# Fitting a nanobody to the helices of a DUF1127 protein

A helical surface that mixes leucine, valine and alanine with glutamate, lysine and arginine sets a binder two tasks: cover the nonpolar groups, and leave the charges with water or a polar partner. The target here, a DUF1127 domain-containing protein from Rhodobacterales, posed that problem to a 124-residue nanobody. All structures and outcomes below were predicted by computation, and none was measured.

Target sequence: MAYYTQSHVASSSLIERALATTAQFLDKAAQRYAKHRVYRETYNELAALGDRDLNDLGLSRAMIRGLALEAAEKFAET

Starting nanobody: QVQLVESGGGLVQAGGSLRLSCAASRRTGDILFMAWFRQAPGKEREFVAKIFSVSGTETYGDSVKGRFTISRDKGKNTVYLQMDSLKPEDTAVYYCAALVLGETGGRVTLKAYWGQGTQVTVSS

Modelled complex:
Amino acid sequence: MAYYTQSHVASSSLIERALATTAQFLDKAAQRYAKHRVYRETYNELAALGDRDLNDLGLSRAMIRGLALEAAEKFAET
Amino acid sequence: QVQLVESGGGLVQAGGSLRLSCAASRRTGDILFMAWFRQAPGKEREFVAKIFSVSGTETYGDSVKGRFTISRDKGKNTVYLQMDSLKPEDTAVYYCAALVLGETGGRVTLKAYWGQGTQVTVSS
């Protein structure tokens, strides 16, 4: 009696856990890709500004990388 | 979409202190940094200080280093500018600014928002 229930439940649980683990991995990979996209796009947008435009924002060219990293981290938190 | 409200300006004697506040409206946590600028009559707007939202890194203009301190109230999108050892040359309208990260059409956008300004007058 119990052997069908116990055996069947154990098999289903392992399959369900394997599927959940795969889904979590794909979700984390997508999040990492999106974070890298935000970094690249923010960097490129800031790098395209002239020196006057950067100065109007209180930035120098040396700050662009740091700000792009901040943007990527901020995006990932949301 | 982001509204910035400055407060704390006024008249103070040279050598005195003032503390400015800037509150961002109840909006997103998309603000990358908040900053202070100032503009005296007949002069170009001058960078004063900024603070990055994630790292908390502070940057100052050369004319205010060692006298002014920027700080923030984490979680409220409010920044402060503590101004010590004030000089008549610090007389200006002080503006709060925020650089905000957004997306338009699936691409990252950056937009600056500015407050209305608060007058600081330092008498000799």
């Amino acid at each position: 009696m119990a052997y069908y229930t116990q055996s069947h439940v154990a098999s289903s649980s392992l399959i369900e856990r394997a599927l959940a683990t795969t889904a979590q991995f794909l979700d984390k990979a997508a999040q990492r890709y999106a974070k890298h996209r935000v970094y690249r796009e923010t960097y490129n947008e800031l790098a395209a500004l002239g020196d006057r435009d950067l100065n109007d924002l209180g930035l120098s060219r040396a700050m662009i990388r740091g700000l792009a990293l901040e943007a990527a981290e901020k995006f990932a938190e949301t | 979409q982001v509204q910035l409200v400055e407060s704390g300006g006024g008249l103070v004697q040279a050598g005195g202190s003032l503390r400015l506040s800037c509150a961002a409206s109840r909006r997103t946590g998309d603000i990358l940094f908040m900053a202070w600028f100032r503009q005296a009559p007949g002069k170009e707007r001058e960078f004063v200080a900024k603070i990055f939202s994630v790292s908390g890194t502070e940057t100052y203009g050369d004319s205010v280093k060692g006298r002014f301190t920027i700080s923030r109230d984490k979680g409220k999108n409010t920044v402060y500018l503590q101004m010590d050892s004030l000089k008549p040359e610090d007389t200006a309208v002080y503006y709060c600014a925020a650089l905000v990260l957004g997306e338009t059409g699936g691409r990252v956008t950056l937009k600056a928002y500015w407050g209305q300004g608060t007058q600081v007058t330092v008498s000799s």

Numbering runs sequentially along each chain, not by an antibody scheme. Each trial made substitutions in the template, the best nanobody so far, which changed only when a variant surpassed it.

## Trial 1: Leu110 to Trp

Leu110, in the CDR3 binding loop, rested against the target's Thr42 and Leu46. With Trp there, predicted binding weakened relative to the template. No reliable pose emerged, but the indole may have been too bulky for a spot that suited leucine.

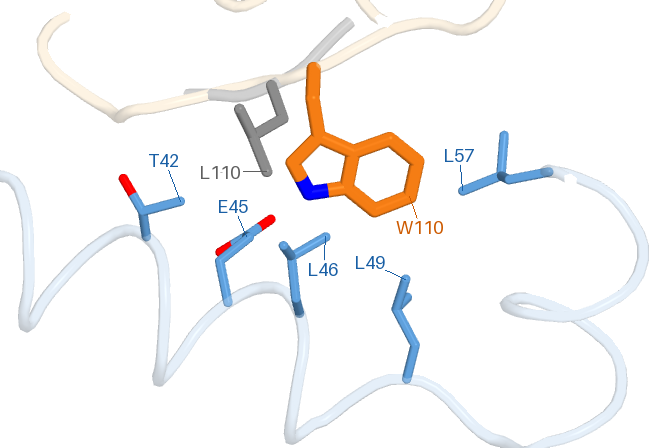
Leu110 (gray) to Trp (orange), with target Thr42, Glu45, Leu46, Leu49 and Leu57 (blue). In every panel, a dashed line is a polar contact in that particular model; only those that persist from model to model count as bonds in the text.

## Trial 2: Ser53 to Asn

Ser53 in CDR2 only grazed target Glu70 and Lys74. Once it became Asn, recognition of the target was predicted to deteriorate. The variant could not be placed with confidence, leaving the cause unclear.

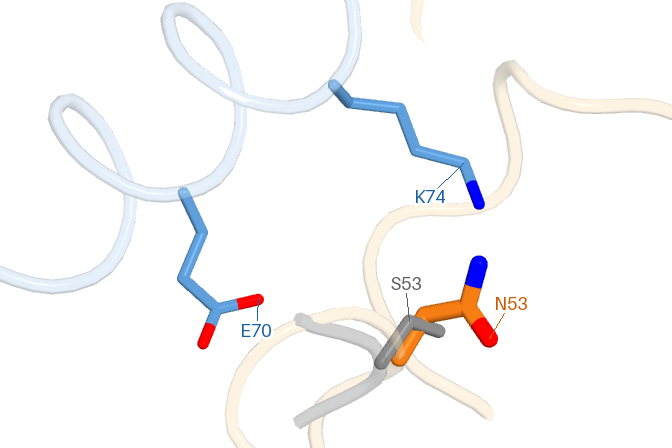
Ser53 to Asn, beside target Glu70 and Lys74.

## Trial 3: Ser55 to Thr and Gly106 to Ala

Ser55 in CDR2 hydrogen-bonded to target Glu70 through both backbone and side chain, while Gly106 in CDR3 made a backbone hydrogen bond to target Arg37. The computed effect of the pair was reduced target engagement. The new contacts were uncertain, though either added methyl group could have disturbed a hydrogen-bonding loop.

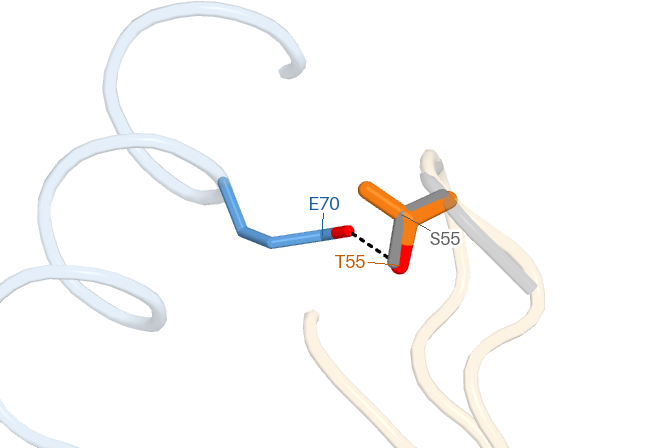
Ser55 to Thr, with target Glu70.

## Trial 4: Leu32 to Phe and Thr59 to Val

Leu32 in CDR1 nestled against target Leu67, Ala71 and Lys74, and Thr59 in CDR2 brushed target Met63. The binder carrying both substitutions was predicted to underperform the template. Its pose was unresolved, so crowding by the rigid ring was only one possibility.

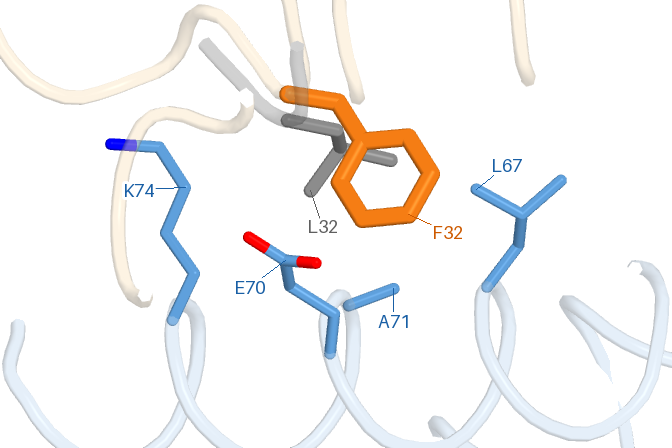
Leu32 to Phe, among target Leu67, Glu70, Ala71 and Lys74.

## Trial 5: Ser55 to Gly and Gly106 to Asn

These substitutions again altered hydrogen-bond partners of target Glu70 and Arg37. The prediction was weaker binding than the template's, with no dependable pose. Losing the serine hydroxyl or the flexibility of Gly106 might have been responsible.

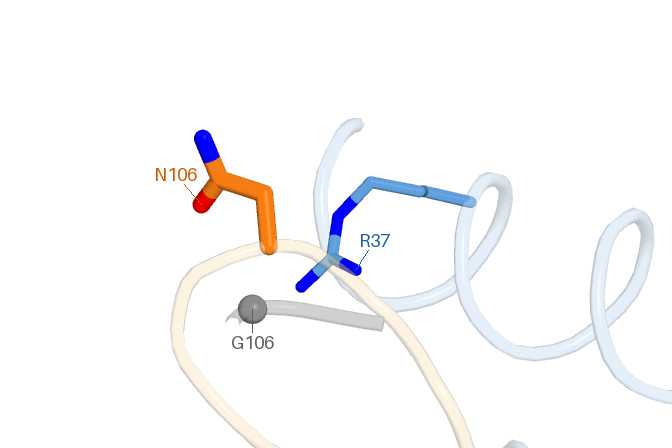
Gly106 to Asn, with target Arg37.

## Trial 6: Asp30 to Ala and Thr57 to Ile

Asp30 in CDR1 scarcely reached target Lys74 and Thr78, and Thr57 in CDR2 had no persistent target contact. With both replaced, recognition was expected to improve, and this variant became the template.

Ala30 now lay against target Lys74, and the binder's Phe52 gained contact with target Leu67, while Ile57 still had no steady partner. A small neutral residue may have fitted the lysine's hydrocarbon stem better than a strongly hydrated carboxylate, although neither substitution was tested alone.

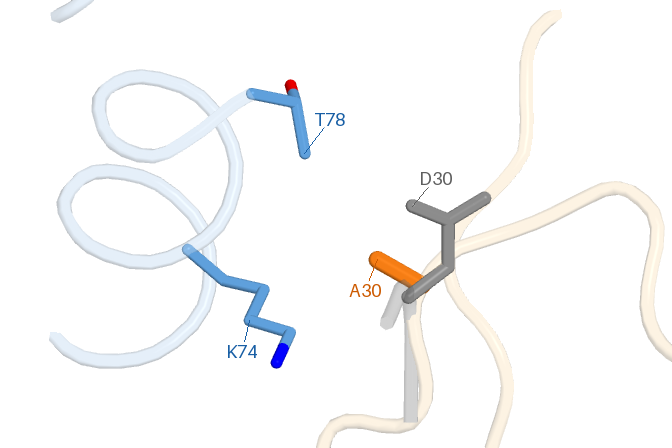
Asp30 to Ala, near target Lys74 and Thr78.

## Trial 7: Phe33 to Val and Phe52 to Asn

Phe33 in CDR1 covered target Leu59 and Leu67, and Phe52 in CDR2 met target Leu67 and Glu70. Together the substitutions sharply reduced modelled engagement. No trustworthy pose was found, but removing both rings probably stripped nonpolar cover from around Leu67.

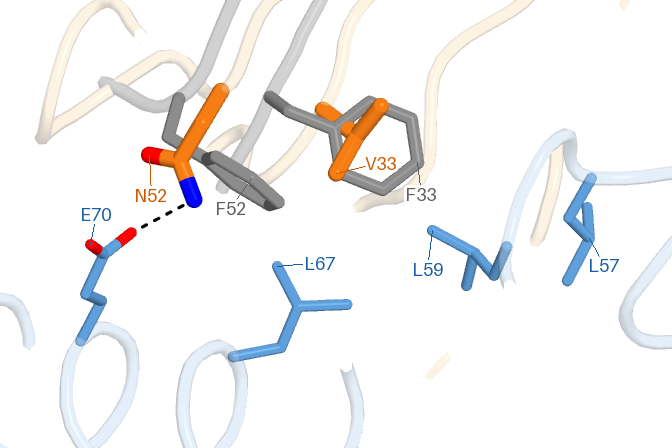
Phe33 to Val and Phe52 to Asn, with target Leu57, Leu59, Leu67 and Glu70.

## Trial 8: Phe52 to Leu and Ser55 to Gln

Both CDR2 residues met target Glu70: Ser55 through hydrogen bonds, and Phe52 through packing that extended to Leu67. The binder carrying this pair far outperformed the template in predicted binding and replaced it.

Leu52 packed only against Glu70, Gln55 kept both kinds of hydrogen bond, and the binder's Ser53 added a backbone hydrogen bond to the same glutamate. The pair may have let CDR2 settle more closely around the carboxylate, a good acceptor for backbone NH groups.

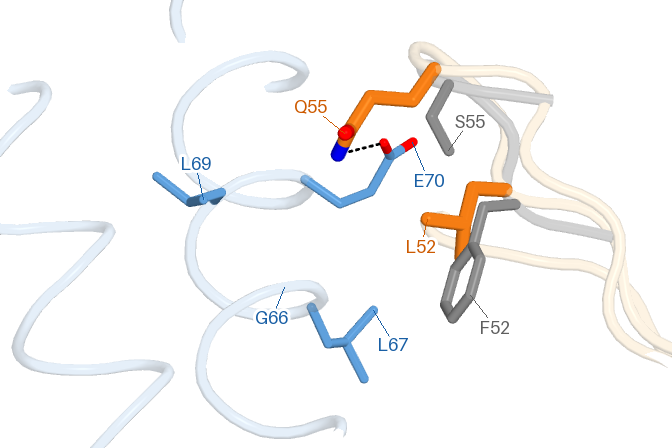
Phe52 to Leu and Ser55 to Gln, with target Gly66, Leu67, Leu69 and Glu70.

## Trial 9: Leu99 to Phe

Leu99 in CDR3 made only glancing contact with target Leu67. With Phe, predicted binding was greatly weakened. The new geometry was uncertain, but the ring may have displaced neighbouring binder residues.

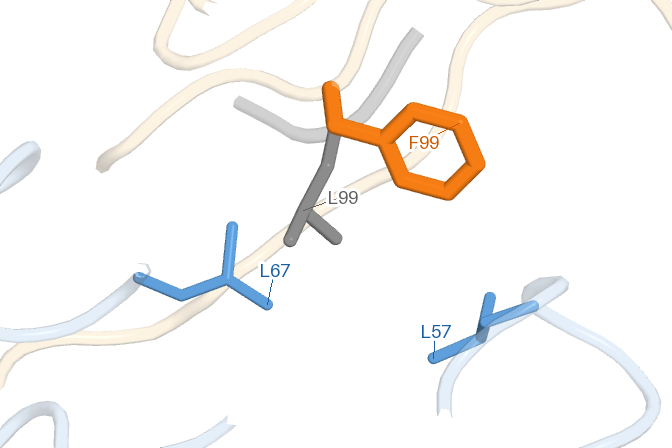
Leu99 to Phe, near target Leu57 and Leu67.

## Trial 10: Ala30 to Leu

Ala30 in CDR1 sat against target Lys74. When it grew to Leu, recognition was predicted to deteriorate severely, and no pose was convincing. Alongside the earlier aspartate, this suggested a position best served by a small side chain.

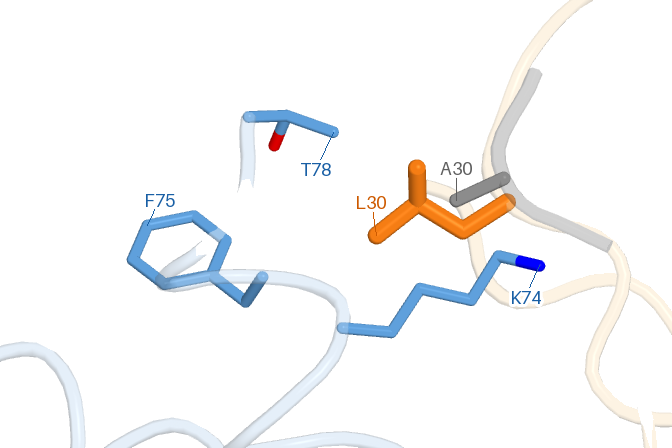
Ala30 to Leu, with target Lys74, Phe75 and Thr78.

## Trial 11: Leu52 to Phe and Leu101 to Ala

Leu52 in CDR2 touched target Glu70, and Leu101 in CDR3 touched target Ala71. The computed effect on engagement was a large reduction, without a settled pose. The restored ring could have disturbed CDR2, or the shortened residue 101 could have left a gap.

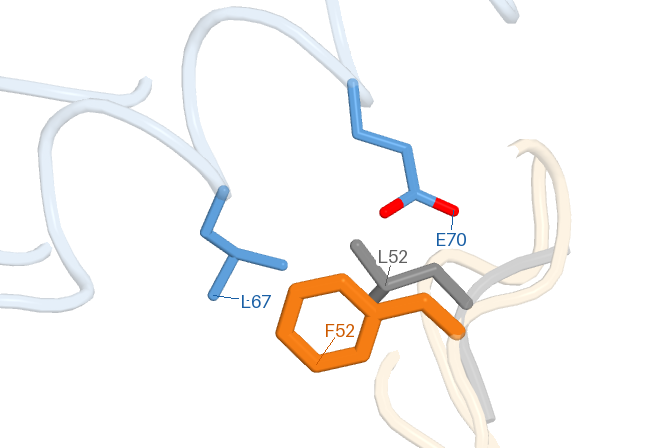
Leu52 to Phe, beside target Leu67 and Glu70.

## Trial 12: Val54 to Ile and Val108 to Ile

Val54 in CDR2 lay along target Glu70, Glu73 and Lys74, and Val108 in CDR3 along target Val38 and Glu41. Their backbones hydrogen-bonded to Glu70 and Glu41, respectively. The binder carrying both isoleucines was predicted to underperform the template by a wide margin.

All those contacts survived, Ile54 also reached target Glu77, and the binder's Lys50 gained packing against target Leu59. The contacts did not explain the loss: touching more of the target was no guarantee of improvement.

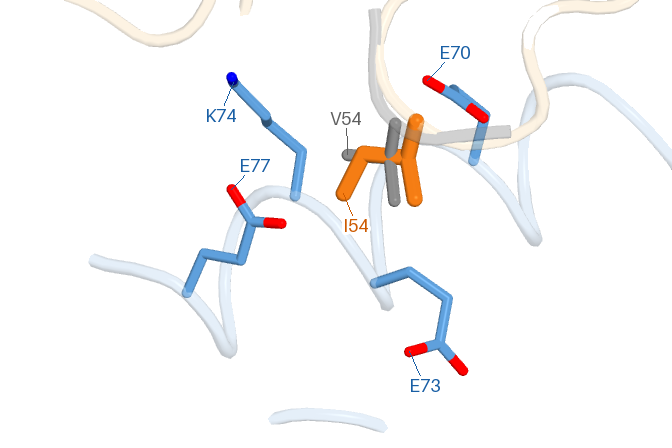
Val54 to Ile, with target Glu70, Glu73, Lys74 and Glu77.

## Trial 13: Lys111 to Pro

Lys111 in CDR3 had no lasting contact with the target. With Pro, predicted binding improved, and the variant became the template.

Pro111 had no steady partner either, but the binder's Leu32 gained contact with target Glu70, and its Leu101 with target Val38 and Phe75. Proline restricts backbone rotation, so it may have held CDR3 in a shape that packed better.

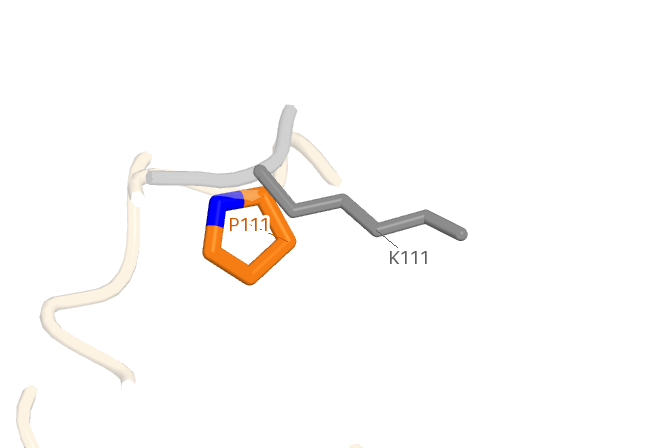
Lys111 to Pro, with no target residue near enough to draw.

## Trial 14: Ile31 to Arg and Phe33 to Leu

In CDR1, Ile31 skimmed target Lys74 and Phe33 leaned on target Leu67. The pair greatly reduced modelled engagement and left the pose in doubt. Plausible causes were a positive charge near Lys74 and, as in trial 7, loss of the ring at 33.

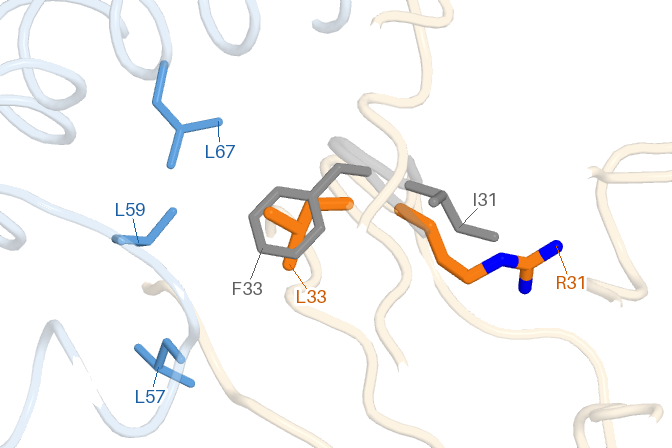
Ile31 to Arg and Phe33 to Leu, with target Leu57, Leu59 and Leu67.

## Trial 15: Val108 to Tyr

Val108 now fitted against target Val38, Glu41 and Thr42, keeping its backbone hydrogen bond to Glu41. The predicted effect of Tyr was a steep fall in engagement. The ring could not be reliably positioned and was probably too large for so close an approach to the helix.

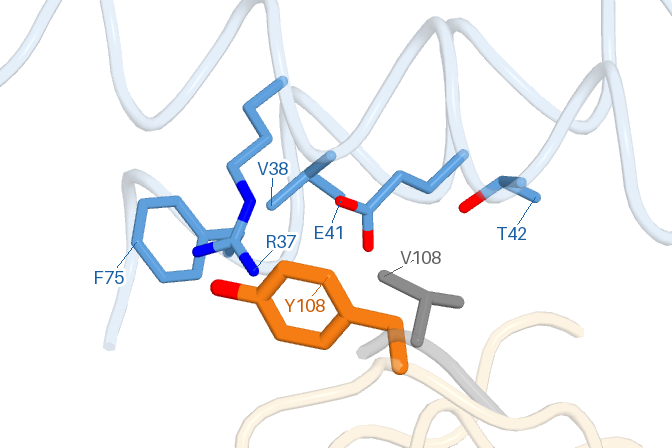
Val108 to Tyr, among target Arg37, Val38, Glu41, Thr42 and Phe75.

## Trial 16: Ile31 to Val and Leu101 to Trp

Ile31 lightly touched target Lys74, while Leu101 spanned target Val38, Ala71 and Phe75. The binder carrying both substitutions fell far short of the template in predicted binding.

Val31 stayed peripheral, and Trp101 lost Phe75 but hydrogen-bonded to target Thr42. The binder's Leu110 gained target Glu45, but its Leu32, Val54 and Val108 lost target Lys74, Glu73 and Val38, respectively. Its Glu103 also approached the like charge of target Glu41. The bulky indole may have shifted the whole interface.

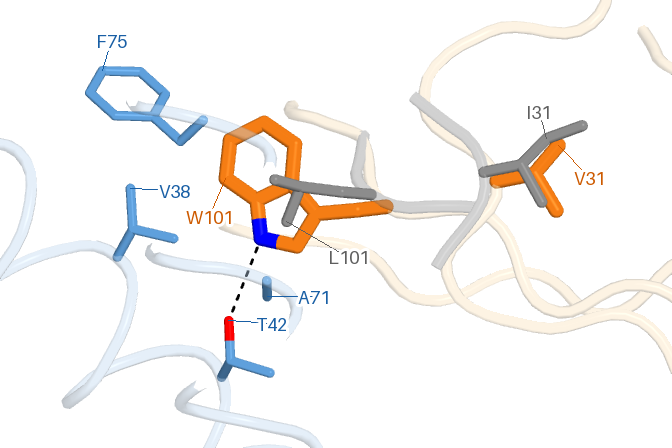
Ile31 to Val and Leu101 to Trp, with target Val38, Thr42, Ala71 and Phe75.

## Trial 17: Leu32 to Phe and Val108 to Phe

Leu32 contacted target Leu67, Glu70, Ala71 and Lys74, and Val108 still met target Val38, Glu41 and Thr42. The prediction was much weaker binding, with no credible pose. Crowding seemed likely, consistent with the rings in trials 4 and 15.

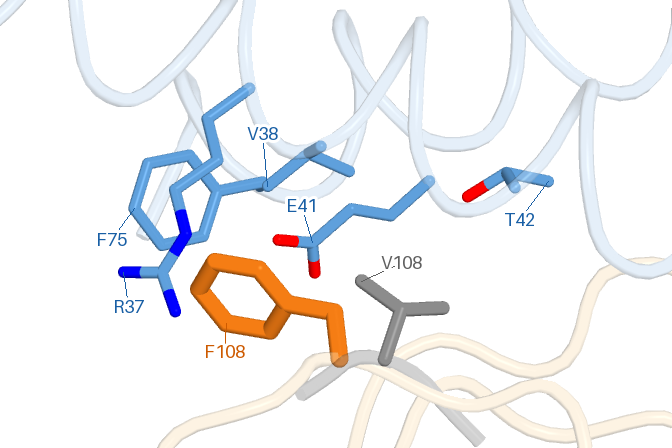
Val108 to Phe, with target Arg37, Val38, Glu41, Thr42 and Phe75.

## The final design and what the target favored

The best design came from trial 13 and carried Asp30 to Ala, Phe52 to Leu, Ser55 to Gln, Thr57 to Ile and Lys111 to Pro. It was predicted to bind far better than the start, with moderate confidence in its interface.

Final nanobody: QVQLVESGGGLVQAGGSLRLSCAASRRTGAILFMAWFRQAPGKEREFVAKILSVQGIETYGDSVKGRFTISRDKGKNTVYLQMDSLKPEDTAVYYCAALVLGETGGRVTLPAYWGQGTQVTVSS

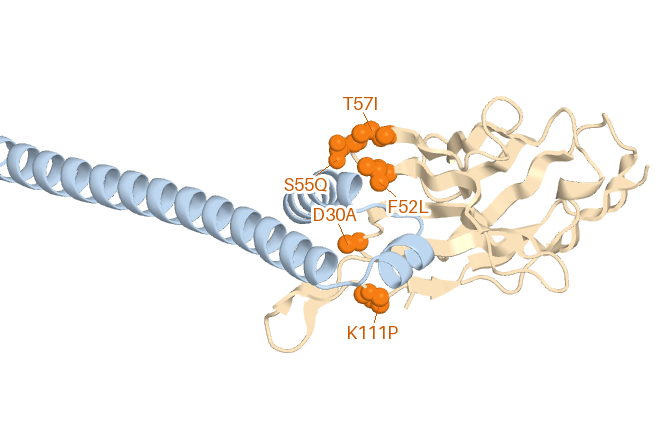
The final complex, with the target pale blue, the binder pale orange and the substituted side chains as orange spheres.

The predictions favored a CDR2 that surrounded target Glu70 with backbone hydrogen bonds from residues 53 to 55, with Leu52 and Gln55 as a pair. In CDR3, Glu103 formed a salt bridge with target Arg37, and the backbones of Gly106 and Val108 held target Arg37 and Glu41. The binder's Phe37, Phe47 and Lys50 gathered around target Gly58, and its Glu44 paired with target Arg52.

For packing, the predictions favored a small Ala30, an aromatic Phe33 and aliphatic Leu32, Leu101, Val108 and Leu110, with Pro111 helping indirectly. They disfavored leucine at 30 and aromatic rings at 99, 108 and 110. On the weaker evidence of paired substitutions, they also argued against rings at 32 and 101, shrinking Phe33 or Leu101, replacing Gly106, and enlarging Val54 and Val108 together.